Q: The target is a restriction endonuclease from Bacillales: MVFRFFKKEDKEQQTHSTSLTHIFQPEGSAQTDAKLVQIIAHLDECKSNDFNYLVEKLVQRLGFDTQIIDGIHDSGIDIIGFQQQKKVLAVQCKAWNPKRNTNPLDKKEVLAFKGKTMSDGYENSLFVTTHYFTKPALDEASDNFFLIDRRILHDLLATYFPKEFSEAFYYETLKELKACPTCQKGKLIRLYSKNKRTYYTLCERCQGYHPCS

The starting minibinder is: MEDEIKELFEEMEKYSRKMFKLEREIRKSKGDKEKQKEKYDELLKYFVKFNKVAFKLYRQADQFDSDDDRSKFIIAYFEQYRGFEKMEKLVS

Here is the predicted structure of the unmutated complex.
């Protein structure tokens, strides 16, 4: 049911690392979700509603039908995952900015959610954050209680939303580049010509060719 | 250059070469939509691997030995991103 992305395995990584591609079913030319691109590009500052949207889409790619739970009537569970119309997954989402909140999520946060999901009888539970967990919090993970920190979240986004992740990452790299002097809207990308053994510059927006120097 | 960064560059280059080979195969399969789709699905698999490595390198960009290494990374990344976009348009 839940793909093996959270379980510890013998680290012959290549053995079944490609099983994720079995679930991943791109339409090949499937349209990019612009809302996801924006959320991923601003992940550190995203609001709880946007983060819940992102995590819901991720859980759907993992093979679940989903329902987002509005906050007050079931605090501690933000998303419910279904298989064959049965509630099988509980998800909690915490969008914490590491620059603004330097303390990782602790054992108390994690145990509160774990206790709730065990009491409610969910087969699997998932705690997702844009931050990190303390070591004592990580020790609470088990075969049916999964913790997704910032590093794992980025890996999952790159795996299940490769186009949205790549586009968001592309725009992040553009921020370091100079504005095109011709169109004033695009950024100049420095490229190398193997044939000419020299650099040249191209505007990513207007496609104008610019000599370097 | 730290051994970890060197390994990541080598992985990035490996995936780059596999992607370029697949892109040629897609272009050569024009008129055979099933073959193009098969090769595109494989290309997407390597694009995922490429992006994971590229992201890891980007997060360590201030640890590169020189500005030349940063430039090489940026060039390789944009070449692959643009190459993938061209293939997506071709098979759509």
């Amino acid at each position: 049911m839940v793909f093996r992305f959270f379980k510890k395995e013998d680290k012959e990584q290549q053995t079944h690392s490609t099983s994720l591609t079995h679930i991943f079913q791109p339409e090949g030319s499937a349209q990019t979700d612009a809302k996801l691109v924006q959320i991923i590009a601003h992940l550190d500052e995203c609001k709880s509603n946007d983060f819940n949207y992102l995590v819901e889409k991720l859980v759907q790619r993992l093979g679940f039908d989903t329902q987002i739970i509005d906050g007050i009537h079931d605090s501690g569970i933000d998303i419910i995952g279904f298989q064959q119309q049965k509630k099988v997954l509980a998800v909690q989402c915490k969008a914490w900015n590491p620059k603004r909140n330097t303390n990782p999520l602790d054992k108390k946060e994690v145990l509160a959610f774990k206790g709730k999901t065990m009491s409610d009888g969910y087969e699997n539970s998932l705690f997702v954050t844009t931050h990190y967990f303390t070591k004592p919090a990580l020790d609470e993970a088990s075969d049916n209680f999964f913790l997704i920190d910032r590093r794992i979240l980025h890996d999952l986004l790159a795996t299940y939303f490769p186009k949205e992740f790549s586009e968001a990452f592309y725009y992040e790299t553009l921020k370091e580049l100079k504005a095109c002097p011709t169109c004033q809207k695009g950024k100049l990308i420095r490229l190398y010509s193997k044939n000419k053994r020299t650099y040249y510059t191209l505007c990513e927006r207007c496609q104008g060719y610019h000599p370097c120097s | 250059m730290e051994d970890e960064i060197k390994e990541l560059f080598e992985e990035m280059e490996k995936y780059s070469r596999k992607m370029f080979k697949l892109e040629r195969e897609i272009r050569k399969s024009k008129g055979d939509k099933e073959k193009q789709k098969e090769k595109y699905d494989e290309l997407l698999k390597y694009f995922v691997k490429f992006n994971k490595v590229a992201f890891k390198l980007y997060r360590q960009a201030d640890q590169f030995d020189s500005d030349d290494d940063r430039s090489k990374f940026i060039i390789a990344y944009f070449e692959q991103y643009r190459g993938f976009e061209k293939m997506e348009k071709l098979v759509s």

A: All the structures and binding outcomes here are computed predictions, not measurements.

Q: What does K45L/Y58T do?

A: Predicted affinity is lower, and the binder has no reliable placement. Its Tyr58 originally rests against target Phe169, Glu172 and Thr173, while Lys45 only grazes target Thr21. Threonine probably cannot cover the same surface as the ring, though either change could contribute. The starting design remains the running best.

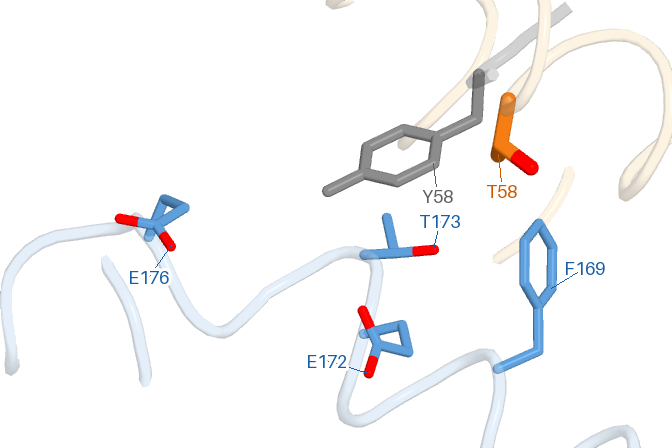
Y58T near target Phe169, Glu172 and Thr173, with the old side chain gray, the new one orange and target residues blue. Throughout, dashed lines are the polar contacts of just the one model drawn; the text follows the consensus of the predictions, so the two can differ.

Q: What about V48G/A54L?

A: It ranks lower, with no dependable pose, and is set aside. In the starting design, Val48 touches target Pro162 and Ala54 just reaches target Phe169. Glycine removes a side chain and tends to loosen helices, while leucine may crowd the space that alanine occupies.

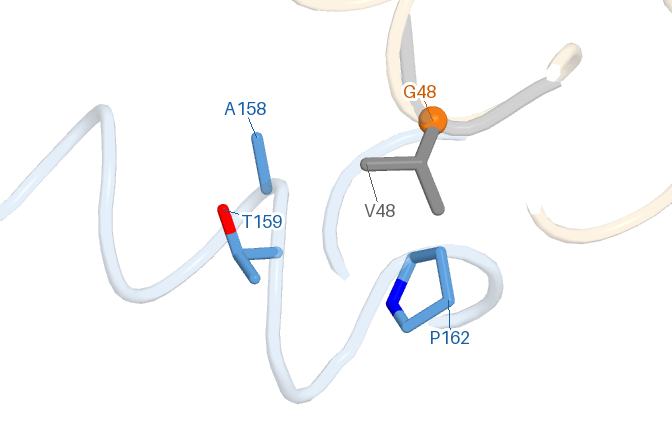
V48G, overlaid on the earlier pose, near target Ala158, Thr159 and Pro162.

Q: And L44Q/F73M?

A: Predicted affinity falls sharply, and the binding position becomes uncertain. Binder Leu44 originally leans on target Phe24 and Pro26, nonpolar partners that would suit a polar glutamine less well. Binder Phe73 only brushes target Phe169, but its ring may also support the binder's own fold. Neither change is kept.

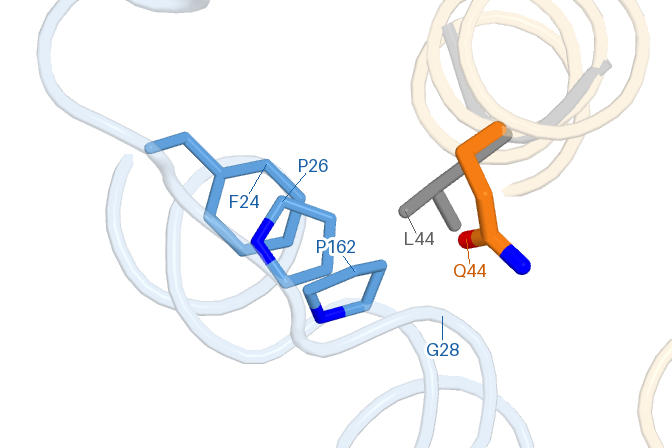
L44Q, overlaid on the earlier pose, near target Phe24, Pro26 and Pro162.

Q: How does I75E/F78R fare?

A: Predicted affinity is much higher, making this the running best. Binder Phe78 sat against target Tyr170, Leu174 and Ile189. Arg78 instead lies along Tyr170, Thr173 and Leu177, hydrogen bonding to Thr173 and to Tyr170, including its backbone. Arginine's long stem and polar tip plausibly suit this mixed surface.

Binder Glu75 keeps isoleucine's contact with target Arg190 but loses Leu191. The pose shifts, and binder Glu79 and Arg82 gain hydrogen bonds to target Tyr199 and Tyr170, respectively. The credit belongs to the pair of changes.

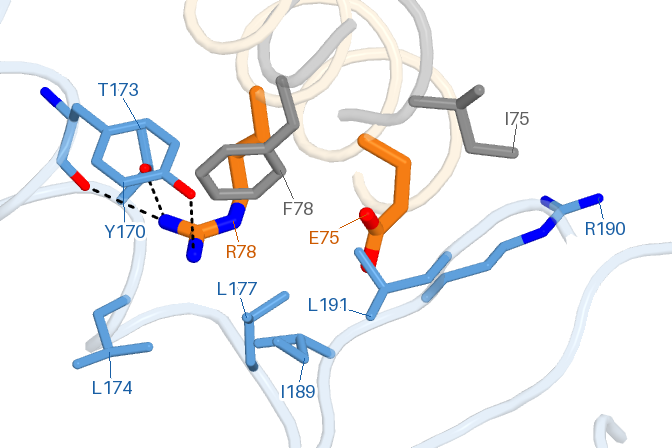
F78R and I75E near target Tyr170, Thr173, Leu177 and Arg190.

Q: From there, what follows from Y58R/Y77R?

A: The candidate ranks far lower and is dropped. Binder Arg58 keeps target Phe169 and forms a salt bridge with Glu172, but loses tyrosine's contact and hydrogen bond with Glu176. Binder Arg77 retains the hydrogen bond to target Ser166's backbone but leaves Tyr170. A new charge pair apparently cannot compensate for two missing rings.

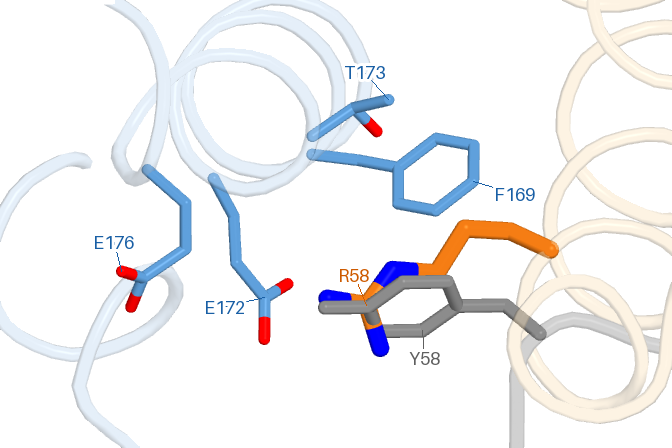
Y58R near target Phe169, Glu172 and Glu176.

Q: What is the effect of R59E/R82I?

A: Predicted affinity rises, and this becomes the running best, carrying I75E/F78R along. Binder Arg59 hydrogen bonded to target Tyr132 but sat near the like-charged Arg150. Binder Arg82 touched target Tyr170 and Leu191 and hydrogen bonded to Tyr170 and the Arg190 backbone.

Neither replacement makes a lasting target contact. The gain may come from relieved repulsion or from the shifted pose, in which binder Asp68 forms a salt bridge with target Arg190 and Tyr58 reaches target Thr173.

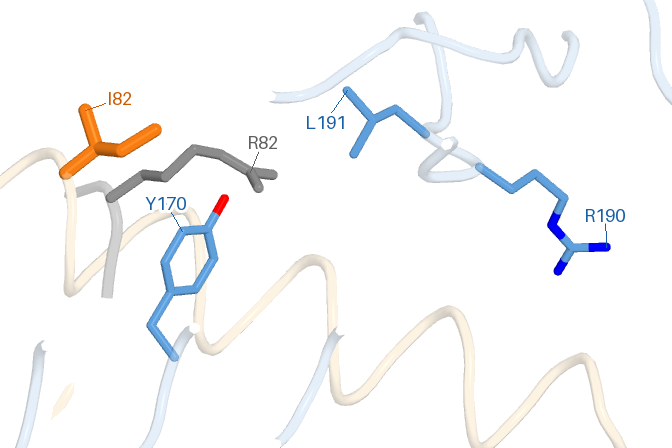
R82I near target Tyr170, Arg190 and Leu191.

Q: What happens with F55T/F73Y?

A: Predicted affinity drops steeply, leaving no trustworthy pose, so both changes are discarded. In the running best, Phe55 nestles among target His154, Phe165 and Phe169, and Phe73 also meets Phe169. Threonine seems too small for that aromatic cluster, and tyrosine's hydroxyl may fit poorly at 73.

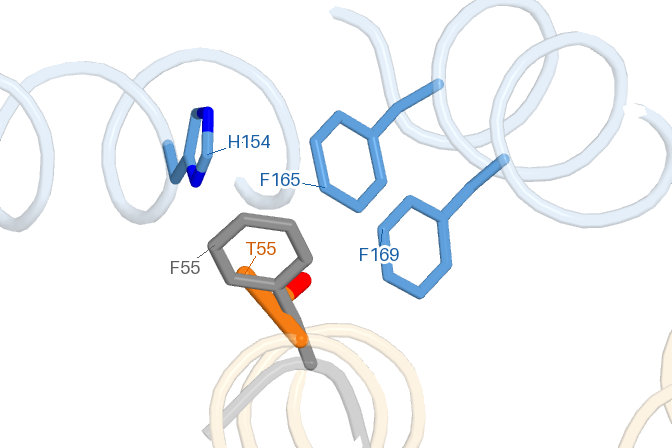
F55T near target His154, Phe165 and Phe169.

Q: And with K14E/L44K?

A: This pair is predicted to diminish binding greatly, and is not kept. Binder Leu44 now rests on target Pro162, a contact that lysine loses, while position 14 stays off the interface either way. Binder Tyr58 also loses its hydrogen bonds to target Glu172 as the pose moves. Losing the nonpolar contact at 44 is a plausible cause.

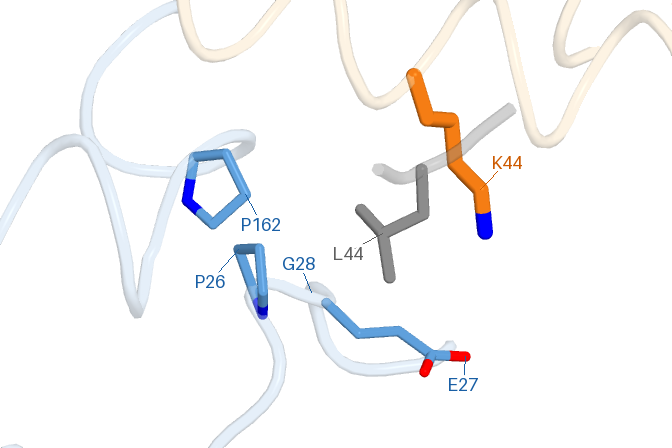
L44K near target Pro26 and Pro162.

Q: Where does K56R/E79Q land?

A: Predicted affinity is about the same, so the running best stays. Binder Lys56 had no stable target partner, and Arg56 comes near the like-charged target Arg151, evidently at little net cost. Neither glutamate nor glutamine at 79 holds a target contact in these poses.

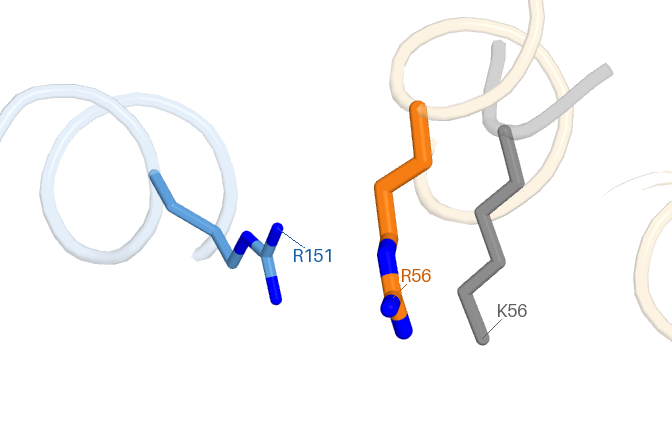
K56R near target Arg151.

Q: What does Y58D/E75K bring?

A: It ranks much lower and is rejected. Binder Asp58 keeps only target Phe169, giving up Thr173 and the hydrogen bonds to Glu172, whose charge may repel it. Binder Glu75 touched target Leu191 and hydrogen bonded to the Tyr192 backbone, whereas Lys75 merely skims both. The salt bridge from binder Asp68 to target Arg190 also disappears.

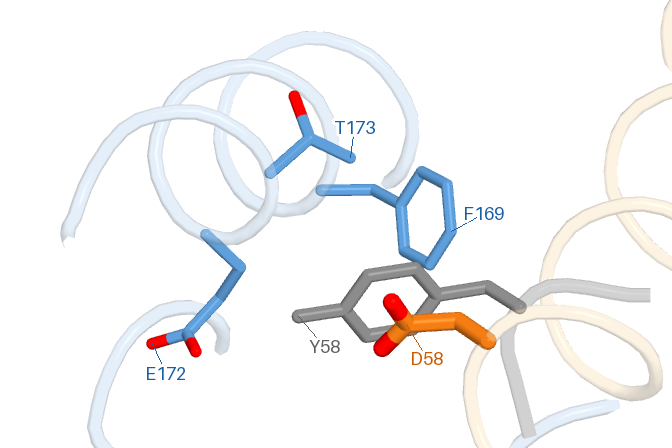
Y58D near target Phe169, Glu172 and Thr173.

Q: How about R24D/Y77F?

A: Predicted affinity falls a long way, and the running best holds. Binder Phe77 still meets target Phe169 and Tyr170, and also touches Ser166 and Thr173, but lacks the hydroxyl that bonded to Ser166's backbone. That bond may help position the binder. Position 24 has no steady target contact, though reversing its charge could act indirectly.

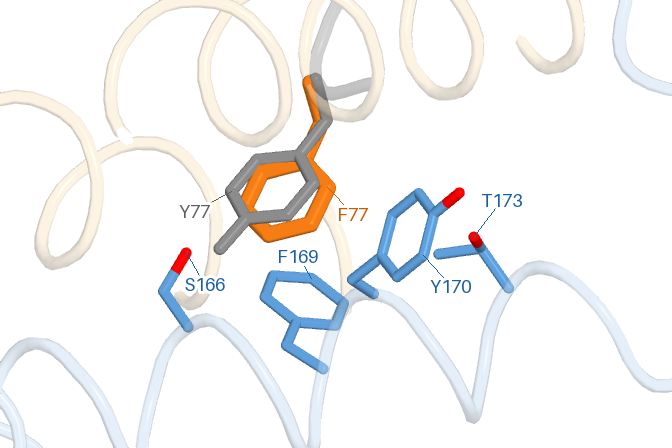
Y77F, with the old binder overlaid on the new pose, near target Ser166, Phe169 and Tyr170.

Q: What comes of E75D/E88L?

A: Predicted affinity is essentially unchanged, and neither change is adopted. Binder Asp75 trades target Leu191 and Tyr192 for a salt bridge with Arg190, which binder Asp68 gives up. Binder Leu88 still touches target Lys163 without glutamate's salt bridge, while binder Lys56 gains one with target Asp155. These exchanges may roughly cancel.

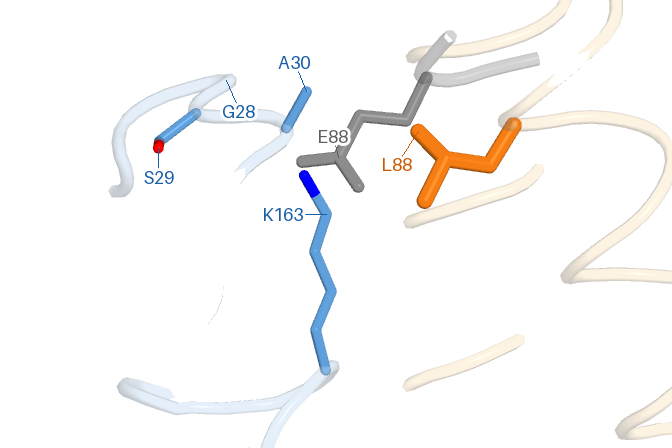
E88L near target Ala30 and Lys163.

Q: And of F47V/E75L?

A: It ranks about level with the running best, which stays in place. Binder Val47 only grazes target Ser166, where phenylalanine made fuller contact. Binder Leu75 keeps target Leu191 but loses the backbone hydrogen bond to Tyr192. A new hydrogen bond from binder Asn51 to target Ser166 may help offset these losses.

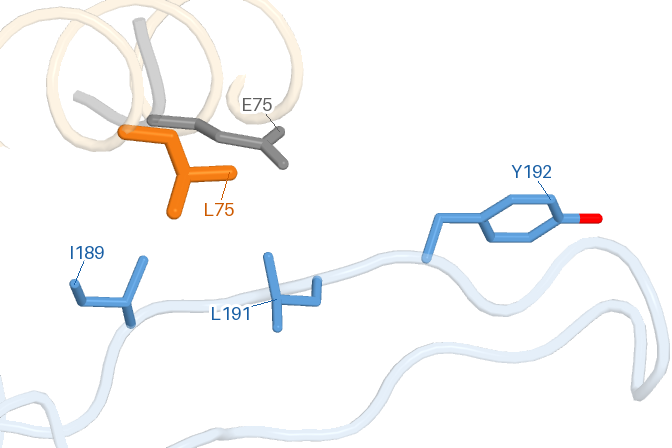
E75L near target Ile189, Leu191 and Tyr192.

Q: What does N51Y/Y58N do?

A: Predicted affinity is far lower, so the pair is dropped. Binder Asn51 touched only target Phe165, while Tyr51 adds Ala158, Pro162 and Ser166, with a hydrogen bond to Ala158's backbone. Binder Asn58, however, loses target Glu172 and Thr173. Either that loss outweighs the additions, or the bulky Tyr51 nudges the binder into a poorer pose.

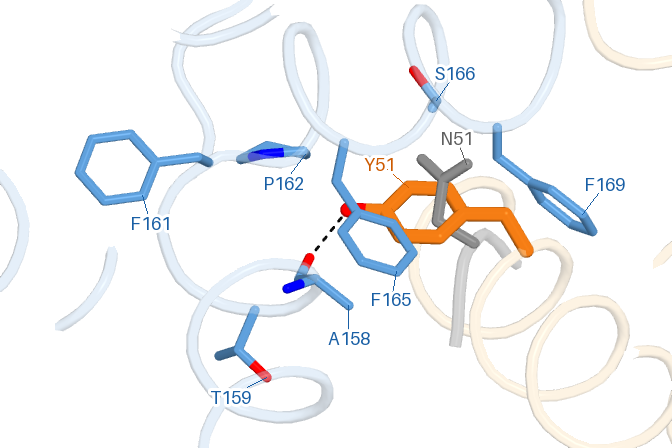
N51Y near target Ala158, Pro162, Phe165 and Ser166.

Q: How does K72W/F73A compare?

A: It ranks well below the running best and is not retained. Binder Lys72 lightly touched target Tyr199, whereas Trp72 finds Phe3 near the target's N-terminus. Binder Ala73 no longer reaches target Phe169, and the pose shifts. The new aromatic contact seems a poor substitute for the central one.

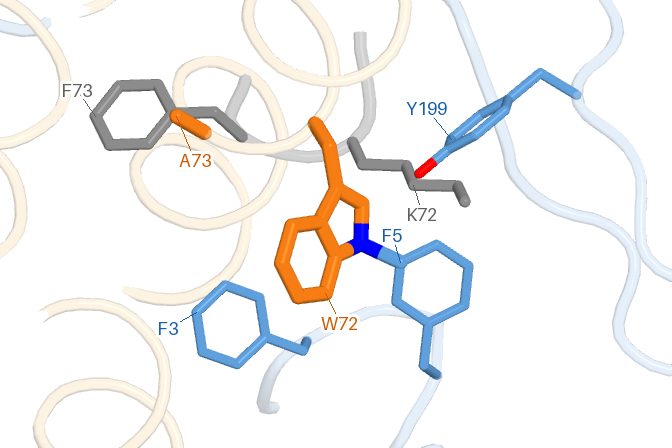
K72W and F73A, with the old binder overlaid on the new pose, near target Phe3, Phe5 and Tyr199.

Q: What about F55L/Y77R?

A: Predicted affinity falls heavily, and the running best is unchanged. Binder Leu55 keeps phenylalanine's partners, target His154, Phe165 and Phe169, though perhaps less snugly. Binder Arg77 preserves the bond to target Ser166's backbone, but both it and binder Tyr81 lose target Tyr170. Together with Y77F, this suggests that position 77 benefits from both ring and hydroxyl.

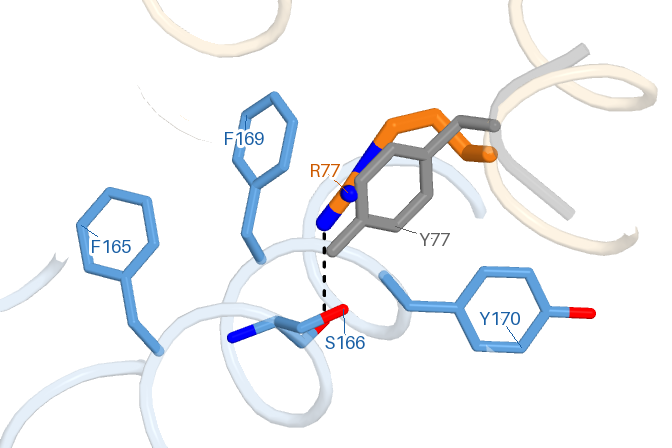
Y77R near target Ser166, Phe169 and Tyr170.

Q: What happens with V48I/R78P?

A: The candidate is predicted to diminish binding severely and is set aside. Binder Val48 touched target Thr159, while Ile48 meets Pro162 in a different overall pose. Binder Pro78 loses arginine's contact and hydrogen bond with target Tyr170. Proline also lacks a backbone NH, so it probably disrupts the binder's third helix.

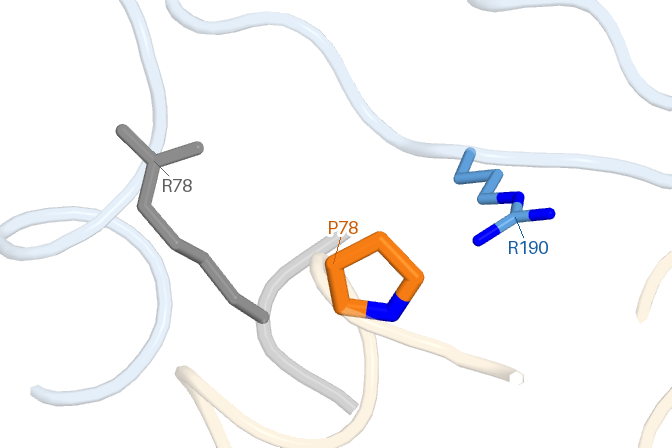
R78P, with the old binder overlaid on the new pose, near target Arg190.

Q: And with V48L/Y77R?

A: Predicted affinity is much lower, with no convincing placement, so neither change is kept. Leucine may fit less well than binder Val48 beside target Thr159. Arginine again removes the Tyr77 ring that lies against target Phe169 and Tyr170, a likely contributor given the earlier candidates.

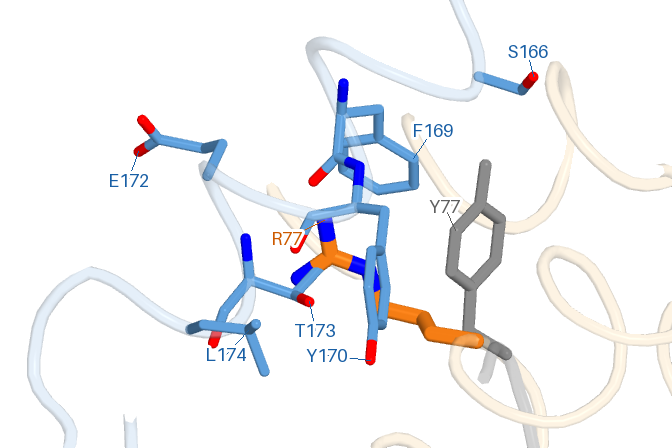
Y77R, overlaid on the earlier pose, near target Ser166, Phe169 and Tyr170.

Q: Which design is best overall?

A: The one carrying R59E/I75E/F78R/R82I, which ranks far higher than the start and has a confidently predicted interface: MEDEIKELFEEMEKYSRKMFKLEREIRKSKGDKEKQKEKYDELLKYFVKFNKVAFKLYEQADQFDSDDDRSKFIEAYREQYIGFEKMEKLVS

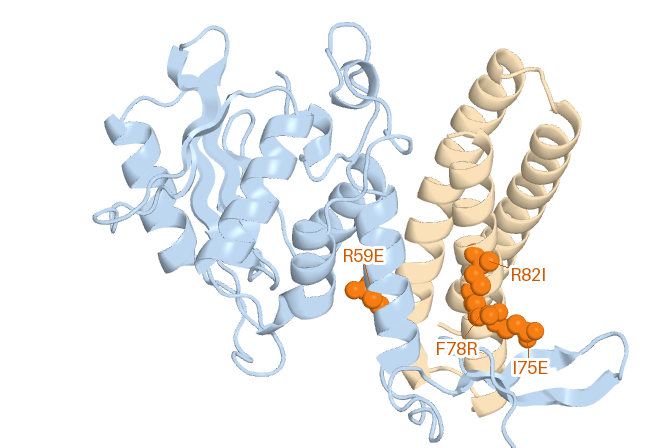
The final complex, with the target pale blue, the binder pale orange and the changed side chains as orange spheres.

Q: What does this target want from a binder?

A: The predictions favor aromatic side chains from the binder's second and third helices gathered around target Phe169 and Tyr170, although paired changes make each position's role an inference. Binder Phe55 and Phe73 supply nonpolar rings, while Tyr58 and Tyr77 add hydrogen bonds to target Glu172 and the Ser166 backbone. Binder Tyr81 also covers target Tyr170, and Leu44 and Val48 provide nonpolar contacts with target Pro162 and Thr159.

Around that core, the predictions favor arginine at binder position 78, bonding to target Tyr170, together with glutamate at 75, though aspartate or leucine there appears tolerable. They also favor replacing the arginines at 59 and 82, the former close to target Arg150. Binder positions 47, 56, 79 and 88 seem to allow some variation.

The changes to avoid are those that replace the central rings, put a polar side chain at 44, move away from valine at 48 or introduce proline at 78. Extra contacts elsewhere never rescue predicted affinity in candidates that give up one of those rings.